Side-chain swaps in a minibinder against a cyclic nucleotide-binding protein

The target was a cyclic nucleotide-binding domain-containing protein from Verrucomicrobiota, possibly just one domain of it. Its site was a mostly helical, largely hydrophobic surface.

Target sequence: MPKVDSDVNILSEQQARARQLSLPRDGLLSGVNEEFIAELQLNGTFVEYNQQTIVSAGRPADYIFCVISGRVELSRRNEDFGKAHVAALGSGQWYGEREVFLRVPADEEAFAEGEVILWTIPPDTLRNLFFSSPGAVQLLFNFGVLLAQKLAVKTPVAQASSL

Starting binder, 70 residues: SDEEFEELIRGFSEEDRRAFRKLLRALRKIKKGEDTEREIREFRKQLRKLRGNHKIMRIVMKAIFKILSE

This is the structural model for those sequences.
Amino acid sequence: MPKVDSDVNILSEQQARARQLSLPRDGLLSGVNEEFIAELQLNGTFVEYNQQTIVSAGRPADYIFCVISGRVELSRRNEDFGKAHVAALGSGQWYGEREVFLRVPADEEAFAEGEVILWTIPPDTLRNLFFSSPGAVQLLFNFGVLLAQKLAVKTPVAQASSL
Amino acid sequence: SDEEFEELIRGFSEEDRRAFRKLLRALRKIKKGEDTEREIREFRKQLRKLRGNHKIMRIVMKAIFKILSE
Repeated sequence: MPKVDSDVNILSEQQARARQLSLPRDGLLSGVNEEFIAELQLNGTFVEYNQQTIVSAGRPADYIFCVISGRVELSRRNEDFGKAHVAALGSGQWYGEREVFLRVPADEEAFAEGEVILWTIPPDTLRNLFFSSPGAVQLLFNFGVLLAQKLAVKTPVAQASSL
Repeated sequence: SDEEFEELIRGFSEEDRRAFRKLLRALRKIKKGEDTEREIREFRKQLRKLRGNHKIMRIVMKAIFKILSE
């Protein structure tokens, strides 16, 4: 679960519906059956952050999230130069899946720049959905390709200092 | 182990077993950083061959997760 404290607003199903929040259909969910997306969405939670840390670096990886709206800044601590920008995540982009499935610590801090809405799901819940529903086939395909691509990026020289 | 993977795919067609073995080999090379762009293309190619059947896909994904966690 991403960091939850007094400044974090966990949205009820009613609140999410009233705000018309839904998982973006591009990217990881591209081509995925709508009935299955509805099932997936119901098994996770929309969470609102405002100008605050979502994930602290060095923590055990027990989170997966999708950015619904807003901008998430990824940064990495460097002993010599402090905190350095790595990337930004916007709507439809996912984080945490690599670290959870590879059982490695997060090496990046995720920070909500201004107002950010995430959708998050417990990793075991997601794994169970992958194996229990025929509708998950396209998502499994997309996820397998994504993991392989992310694994390739993390393996080159730039990853020699991670962990 | 490879023996565990072979047992999981015993019910596959010979074509699907070959695709599965190529898929795992590509994934292991990607994990080692060997020829990653080519191996990602090979991985995607073999995975596409297997995605037509959810039962097969579940077994394939379990194997992928196992390799990634080694």

The site comprised target F101 and L102 and much of the stretch from L129 to A152, which the binder met with helices 2, 3 and 4. Every structure here, and every gain, loss or lack of change, was computed rather than measured. All swaps were in the binder, and each round was built on and compared with the running best.

Round 1. F43Y and L47M, both in helix 3, gave a far poorer predicted binder. Binder F43 had rested on target G144 and A148, and L47 on target F141 and G144. The variant could not be placed reliably, leaving no new contacts to interpret.

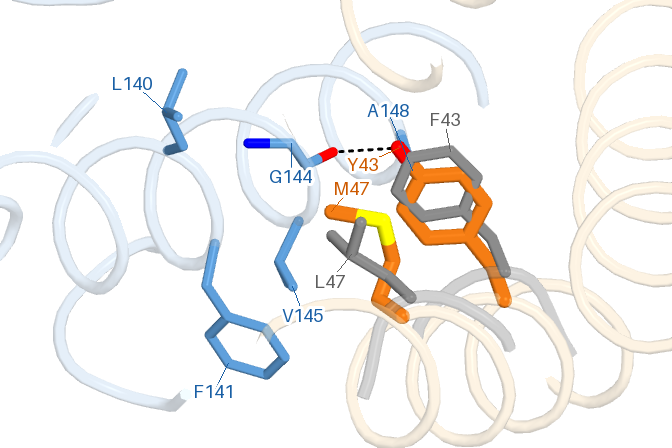
F43Y and L47M near target F141, G144 and A148, with old side chains gray, new ones orange and target residues blue. Dashes in these pictures mark polar contacts in a single prediction; only those that persist from model to model count as bonds in the text.

Round 2. With F43P and L47K, the design was much less likely to bind, by the model, and had no dependable pose. Proline disrupts helices, and lysine would bring a charge to target F141 and G144, so either could have been responsible.

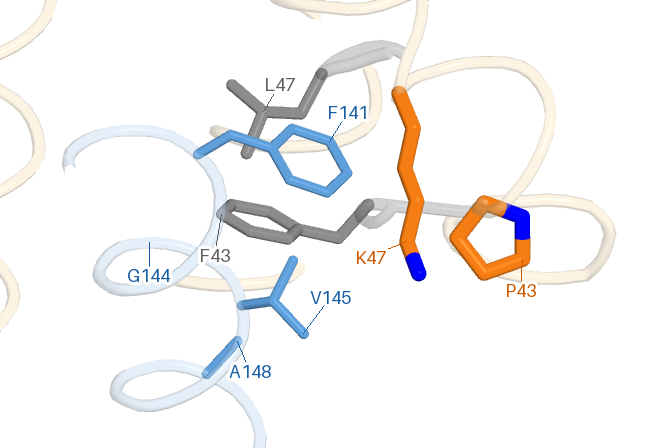
F43P and L47K near target F141, G144 and A148, with the variant laid onto the earlier design's pose.

Round 3. F43W, with L68Y in helix 4, was expected to be a much weaker binder. Binder L68 had lain against target L147. Both swaps added bulk and may have crowded the interface, though the binding arrangement was too uncertain to tell.

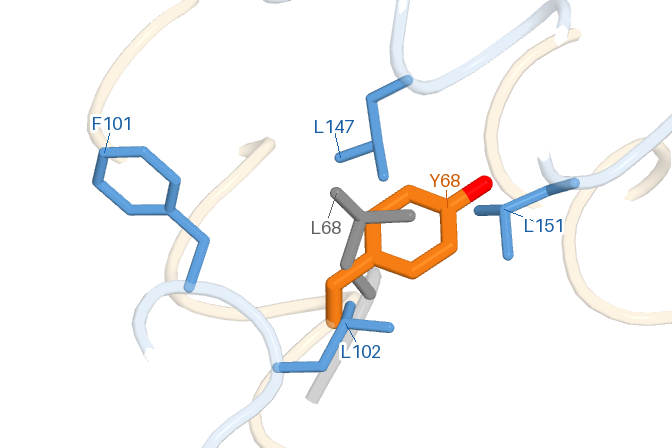
L68Y near target F101, L102, L147 and L151.

Round 4. Pairing I30L in helix 2 with F43M produced a far poorer predicted binder. Binder I30 had touched target L151 and A152. Both new residues were hydrophobic, yet no reliable complex emerged, suggesting that shape mattered as well.

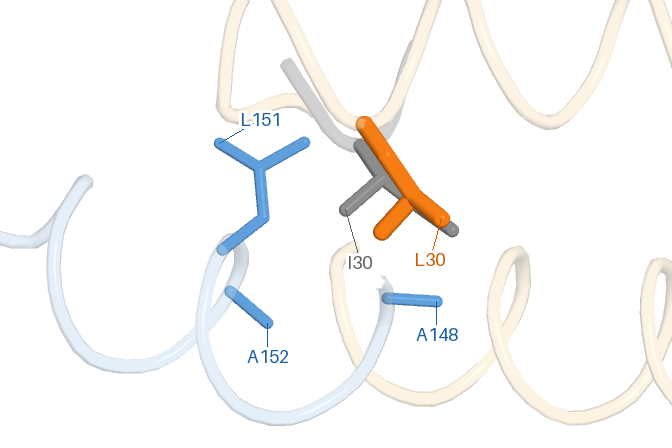
I30L near target A148, L151 and A152, with the variant laid onto the earlier design's pose.

Round 5. I40V in helix 3 and R58Q in helix 4 made binding less likely, by the model. Binder I40 had packed against target Q149 and A152, whereas the shorter valine only grazed them and A148. Q58 kept the contact with target F131 and added a hydrogen bond to its backbone, so lost reach at position 40 seemed the likelier cause.

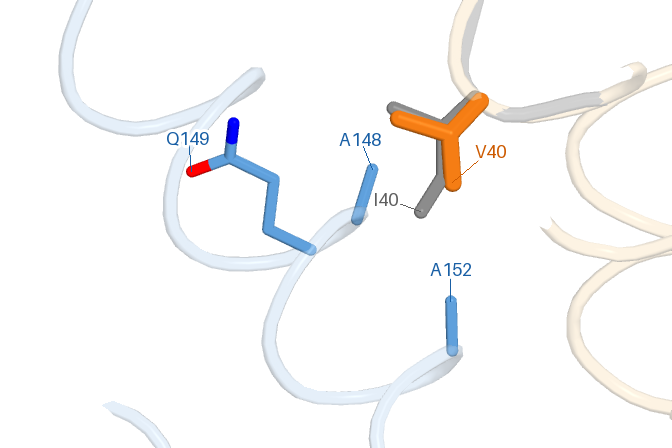
I40V near target A148, Q149 and A152.

Round 6. The design carrying F43T and, in helix 4, S69Y was expected to be a much weaker binder. Binder S69 had only brushed target F101 and L102, and the variant had no trustworthy pose. Every replacement of F43 had fared badly, hinting that its flat ring suited the small target residues G144 and A148, although none was tested alone.

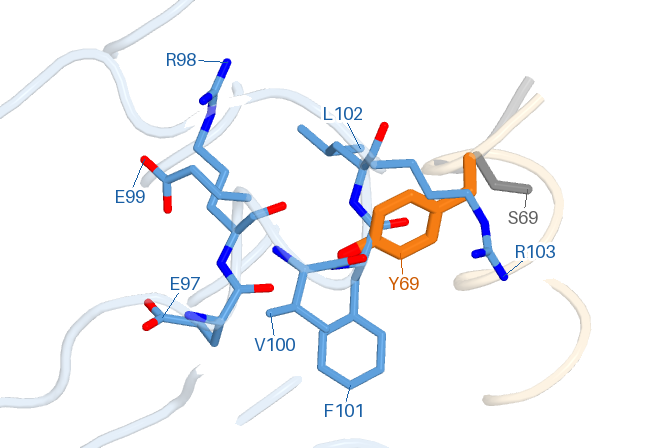
S69Y near target F101 and L102, with the variant laid onto the earlier design's pose.

Round 7. R51H in helix 3 and H54R in helix 4 yielded a poorer predicted binder. Binder H51 touched target V137 and F141 but lacked the arginine's hydrogen bond to target Q138. R54 kept only target V137, giving up the histidine's packing on S133 and P134 and its bond to the S133 backbone. Binder M57 also lost target F141.

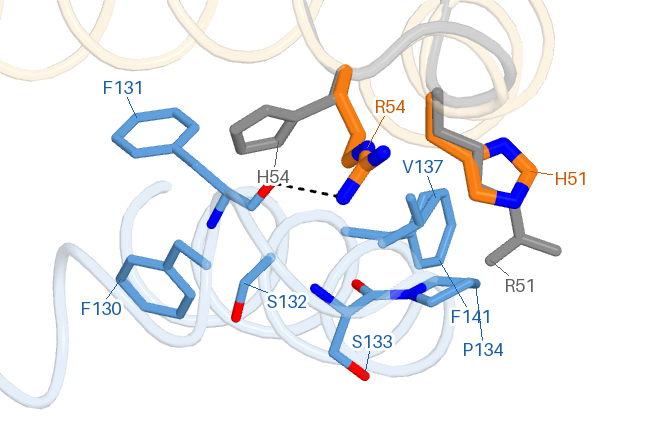
R51H and H54R near target S133, P134, V137 and F141, with the old binder laid onto the new pose.

Round 8. After L27I in helix 2 and M61A in helix 4, the design was far less likely to bind, by the model. Binder L27 had scarcely reached target L151, while M61 had packed against target F131, L140 and G144. Alanine may have left a hollow there, but no reliable pose showed it.

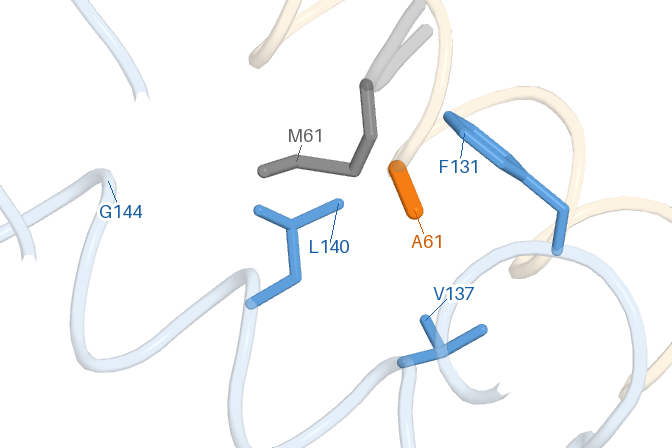
M61A near target F131, L140 and G144.

Round 9. R44M in helix 3 and F65M in helix 4 gave a much poorer predicted binder. Binder R44 had leaned on target V145, and F65 on target F101, F131, F143 and L147. The variant's placement was uncertain, but losing a ring from that aromatic cluster was a plausible cost.

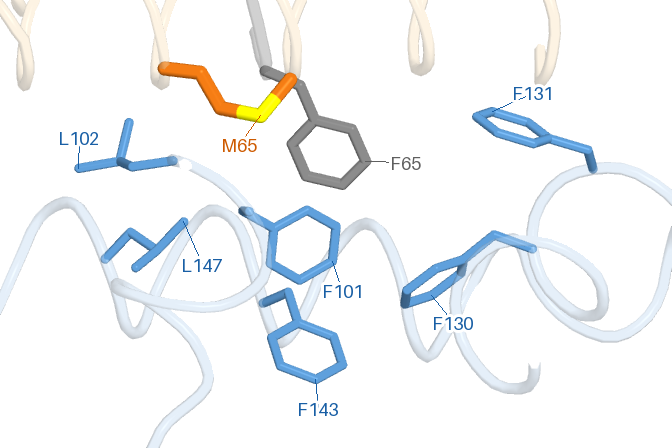
F65M near target F101, F131, F143 and L147.

Round 10. With H54Y and L68I, the design was expected to be a much stronger binder, and it became the running best. Binder Y54 kept the histidine's contacts, added packing on target F131 and L140, and hydrogen-bonded to the target backbone from F130 through S133. Tyrosine's ring and hydroxyl seemed well suited to this mix of nonpolar side chains and exposed backbone. Binder I68 reached target L102 and L151 as well as L147, and M57 gained target V137. Either swap could have contributed.

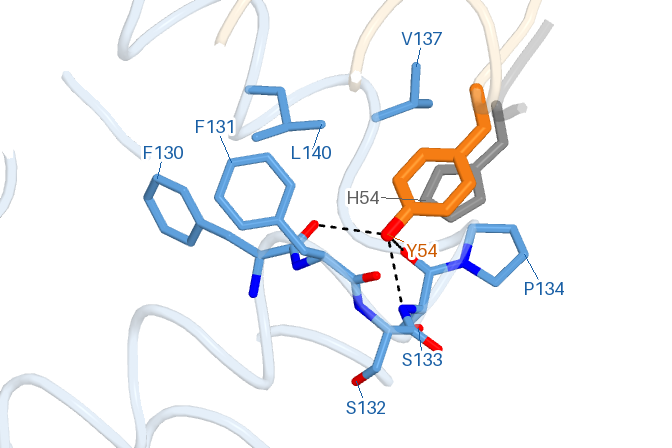
H54Y near target F130 through P134, V137 and L140.

Round 11. I40L and S69A made a better predicted binder, and both were carried forward. Binder L40 added target A148 to the isoleucine's contact with Q149, perhaps reaching where valine had fallen short. A69 gave up a faint touch on target L102, and binder T36 lost target A152. Alanine's preference for helices might also have helped.

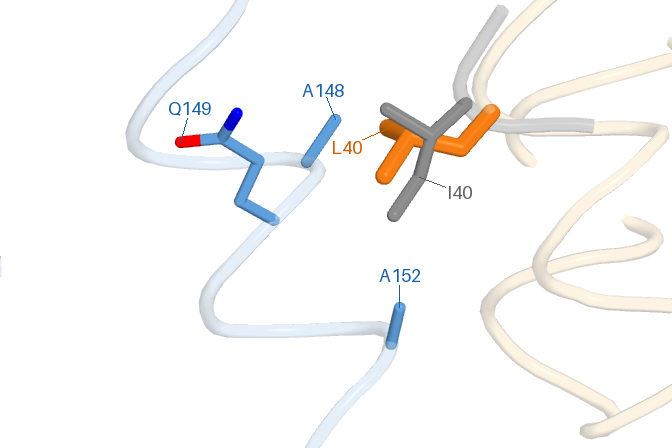
I40L near target A148, Q149 and A152.

Round 12. Binding was far less likely, by the model, with I30A and F65L. Binder A30 lost target L151 and only skimmed A152. L65 retained target F101 but lost L102, F131, F143 and L147, and binder M57 left target V137. New contacts, from binder L27 to target A148 and binder I64 to target L147, apparently could not compensate.

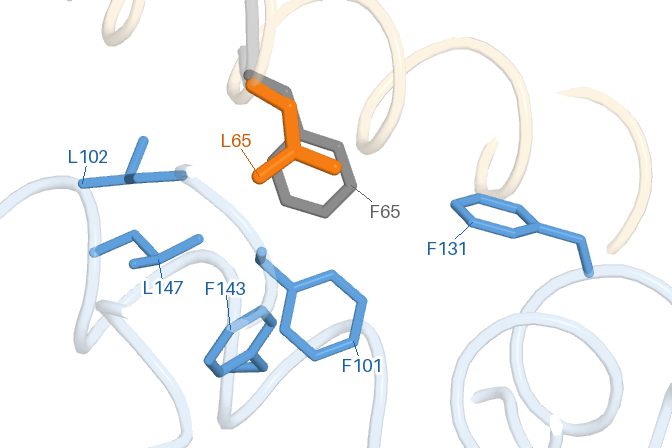
F65L near target F101, L102, F131, F143 and L147.

Round 13. R18E in helix 2, together with R51I, was expected to be a far weaker binder. Neither residue at position 18 made steady target contact. Binder I51 packed on target V137 and F141, but its side chain could not hydrogen-bond to Q138. Binder Y54 and R58 lost their bonds to the backbone of target S133 and F131, respectively, and M57 lost target V137.

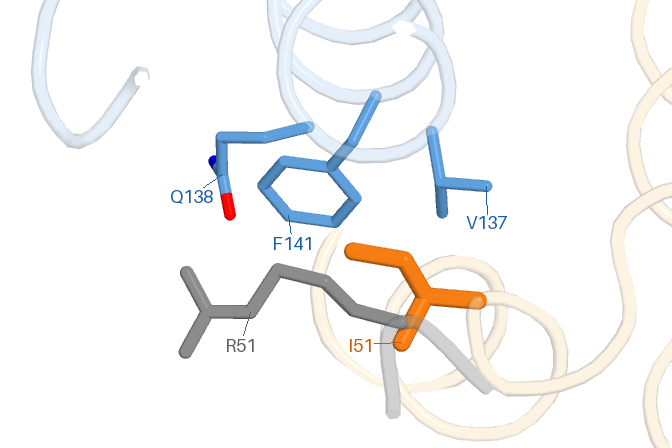
R51I near target V137, Q138 and F141.

Round 14. K31F in helix 2 and R51Y resulted in a much poorer predicted binder. Binder F31 touched target L151, as the lysine had. Y51 preserved the bond to target Q138 and the packing on F141, while adding packing on V137 and Q138. Binder F65 lost target L102, but the contacts did not explain so large a drop. Keeping the Q138 bond was evidently not enough.

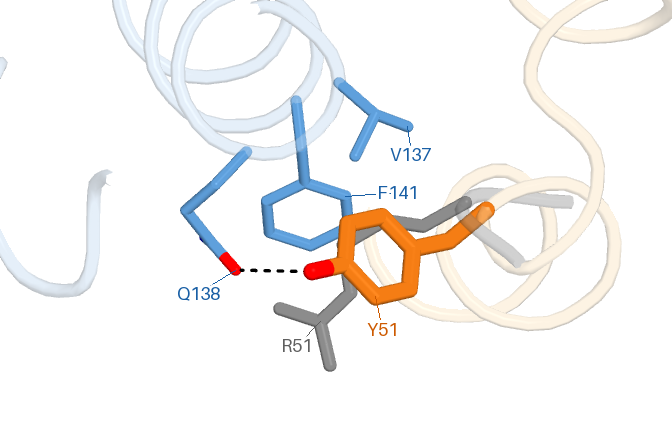
R51Y near target V137, Q138 and F141.

Round 15. M61F and F65V made the design more likely to bind, by the model, and it became the running best. Binder F61 kept the methionine's contacts with target F131, L140, F143 and G144 and added F101, F130 and L147. V65 retained only target F101. The ring at 61 seemed to take over much of the old ring's job, which could explain why a smaller residue at 65 was tolerated here but not in rounds 9 and 12.

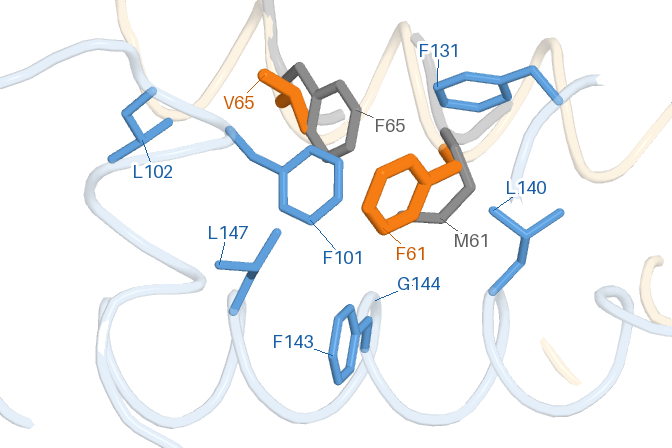
M61F and F65V near target F101, F131, L140, F143 and L147.

Round 16. R48M in helix 3 and M57W in helix 4 gave a poorer predicted binder. Binder M48 firmed up a marginal contact with target F141, W57 still touched target V137, L140 and F141, and V65 gained target L102. However, binder Y54 lost target L140 and its bond to the F130 backbone, and R58 lost its bond to the F131 backbone. The bulky tryptophan may have displaced these neighbors.

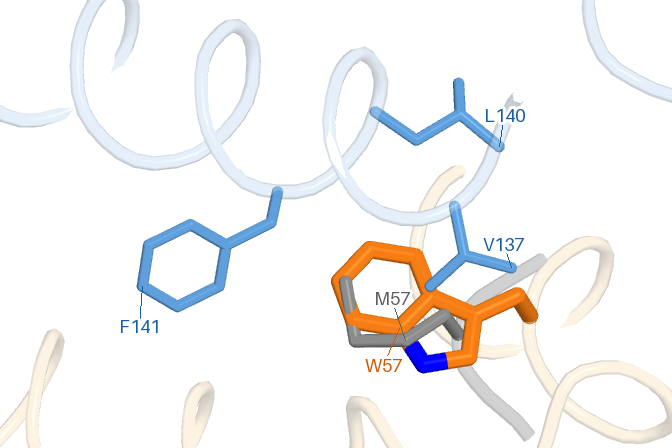
M57W near target V137, L140 and F141.

Round 17. The design with K31M and F61L was expected to be a far weaker binder. Binder M31 made only glancing contact with target L151. Of the phenylalanine's broad set of partners, L61 kept just target L140. Binder R51 lost its bond to target Q138, Y54 its packing on target F131, and M57 its contact with target V137. With valine at 65, probably no ring remained to fill the aromatic cluster.

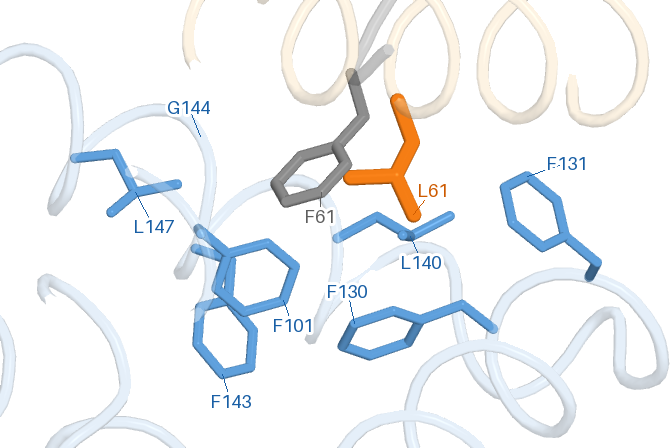
F61L near target F101, F130, F131, L140, F143 and L147.

The overall best came from round 15 and carried I40L, H54Y, M61F, F65V, L68I and S69A. It was a far better predicted binder than the start, with a confidently modelled interface.

Final sequence: SDEEFEELIRGFSEEDRRAFRKLLRALRKIKKGEDTERELREFRKQLRKLRGNYKIMRIVFKAIVKIIAE

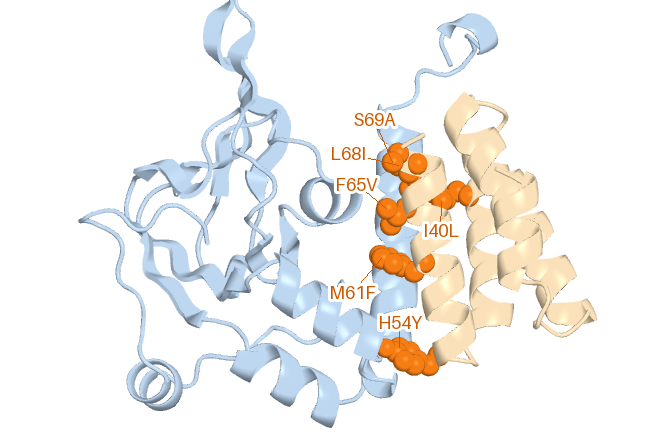
The whole final complex, with the target pale blue, the binder pale orange and side chains that differ from the start as orange spheres.

Against this target, the predictions favored a binder phenylalanine reaching the cluster of target F101, F131, F143 and L147, best placed at 61 with a small valine at 65. They also favored tyrosine at 54 against the target backbone from F130 to S133, and arginine at 51 beside target Q138 and F141. Hydrophobic side chains carried the rest: binder F43 and L47 over target G144, M57 on target L140 and F141, L40 on target A148, and I30 and I68 around target L151. Because swaps came in pairs, these preferences remained inferences. The predictions argued against replacing F43 or R51, shortening 30 or 40, enlarging 57, or leaving both 61 and 65 without an aromatic ring.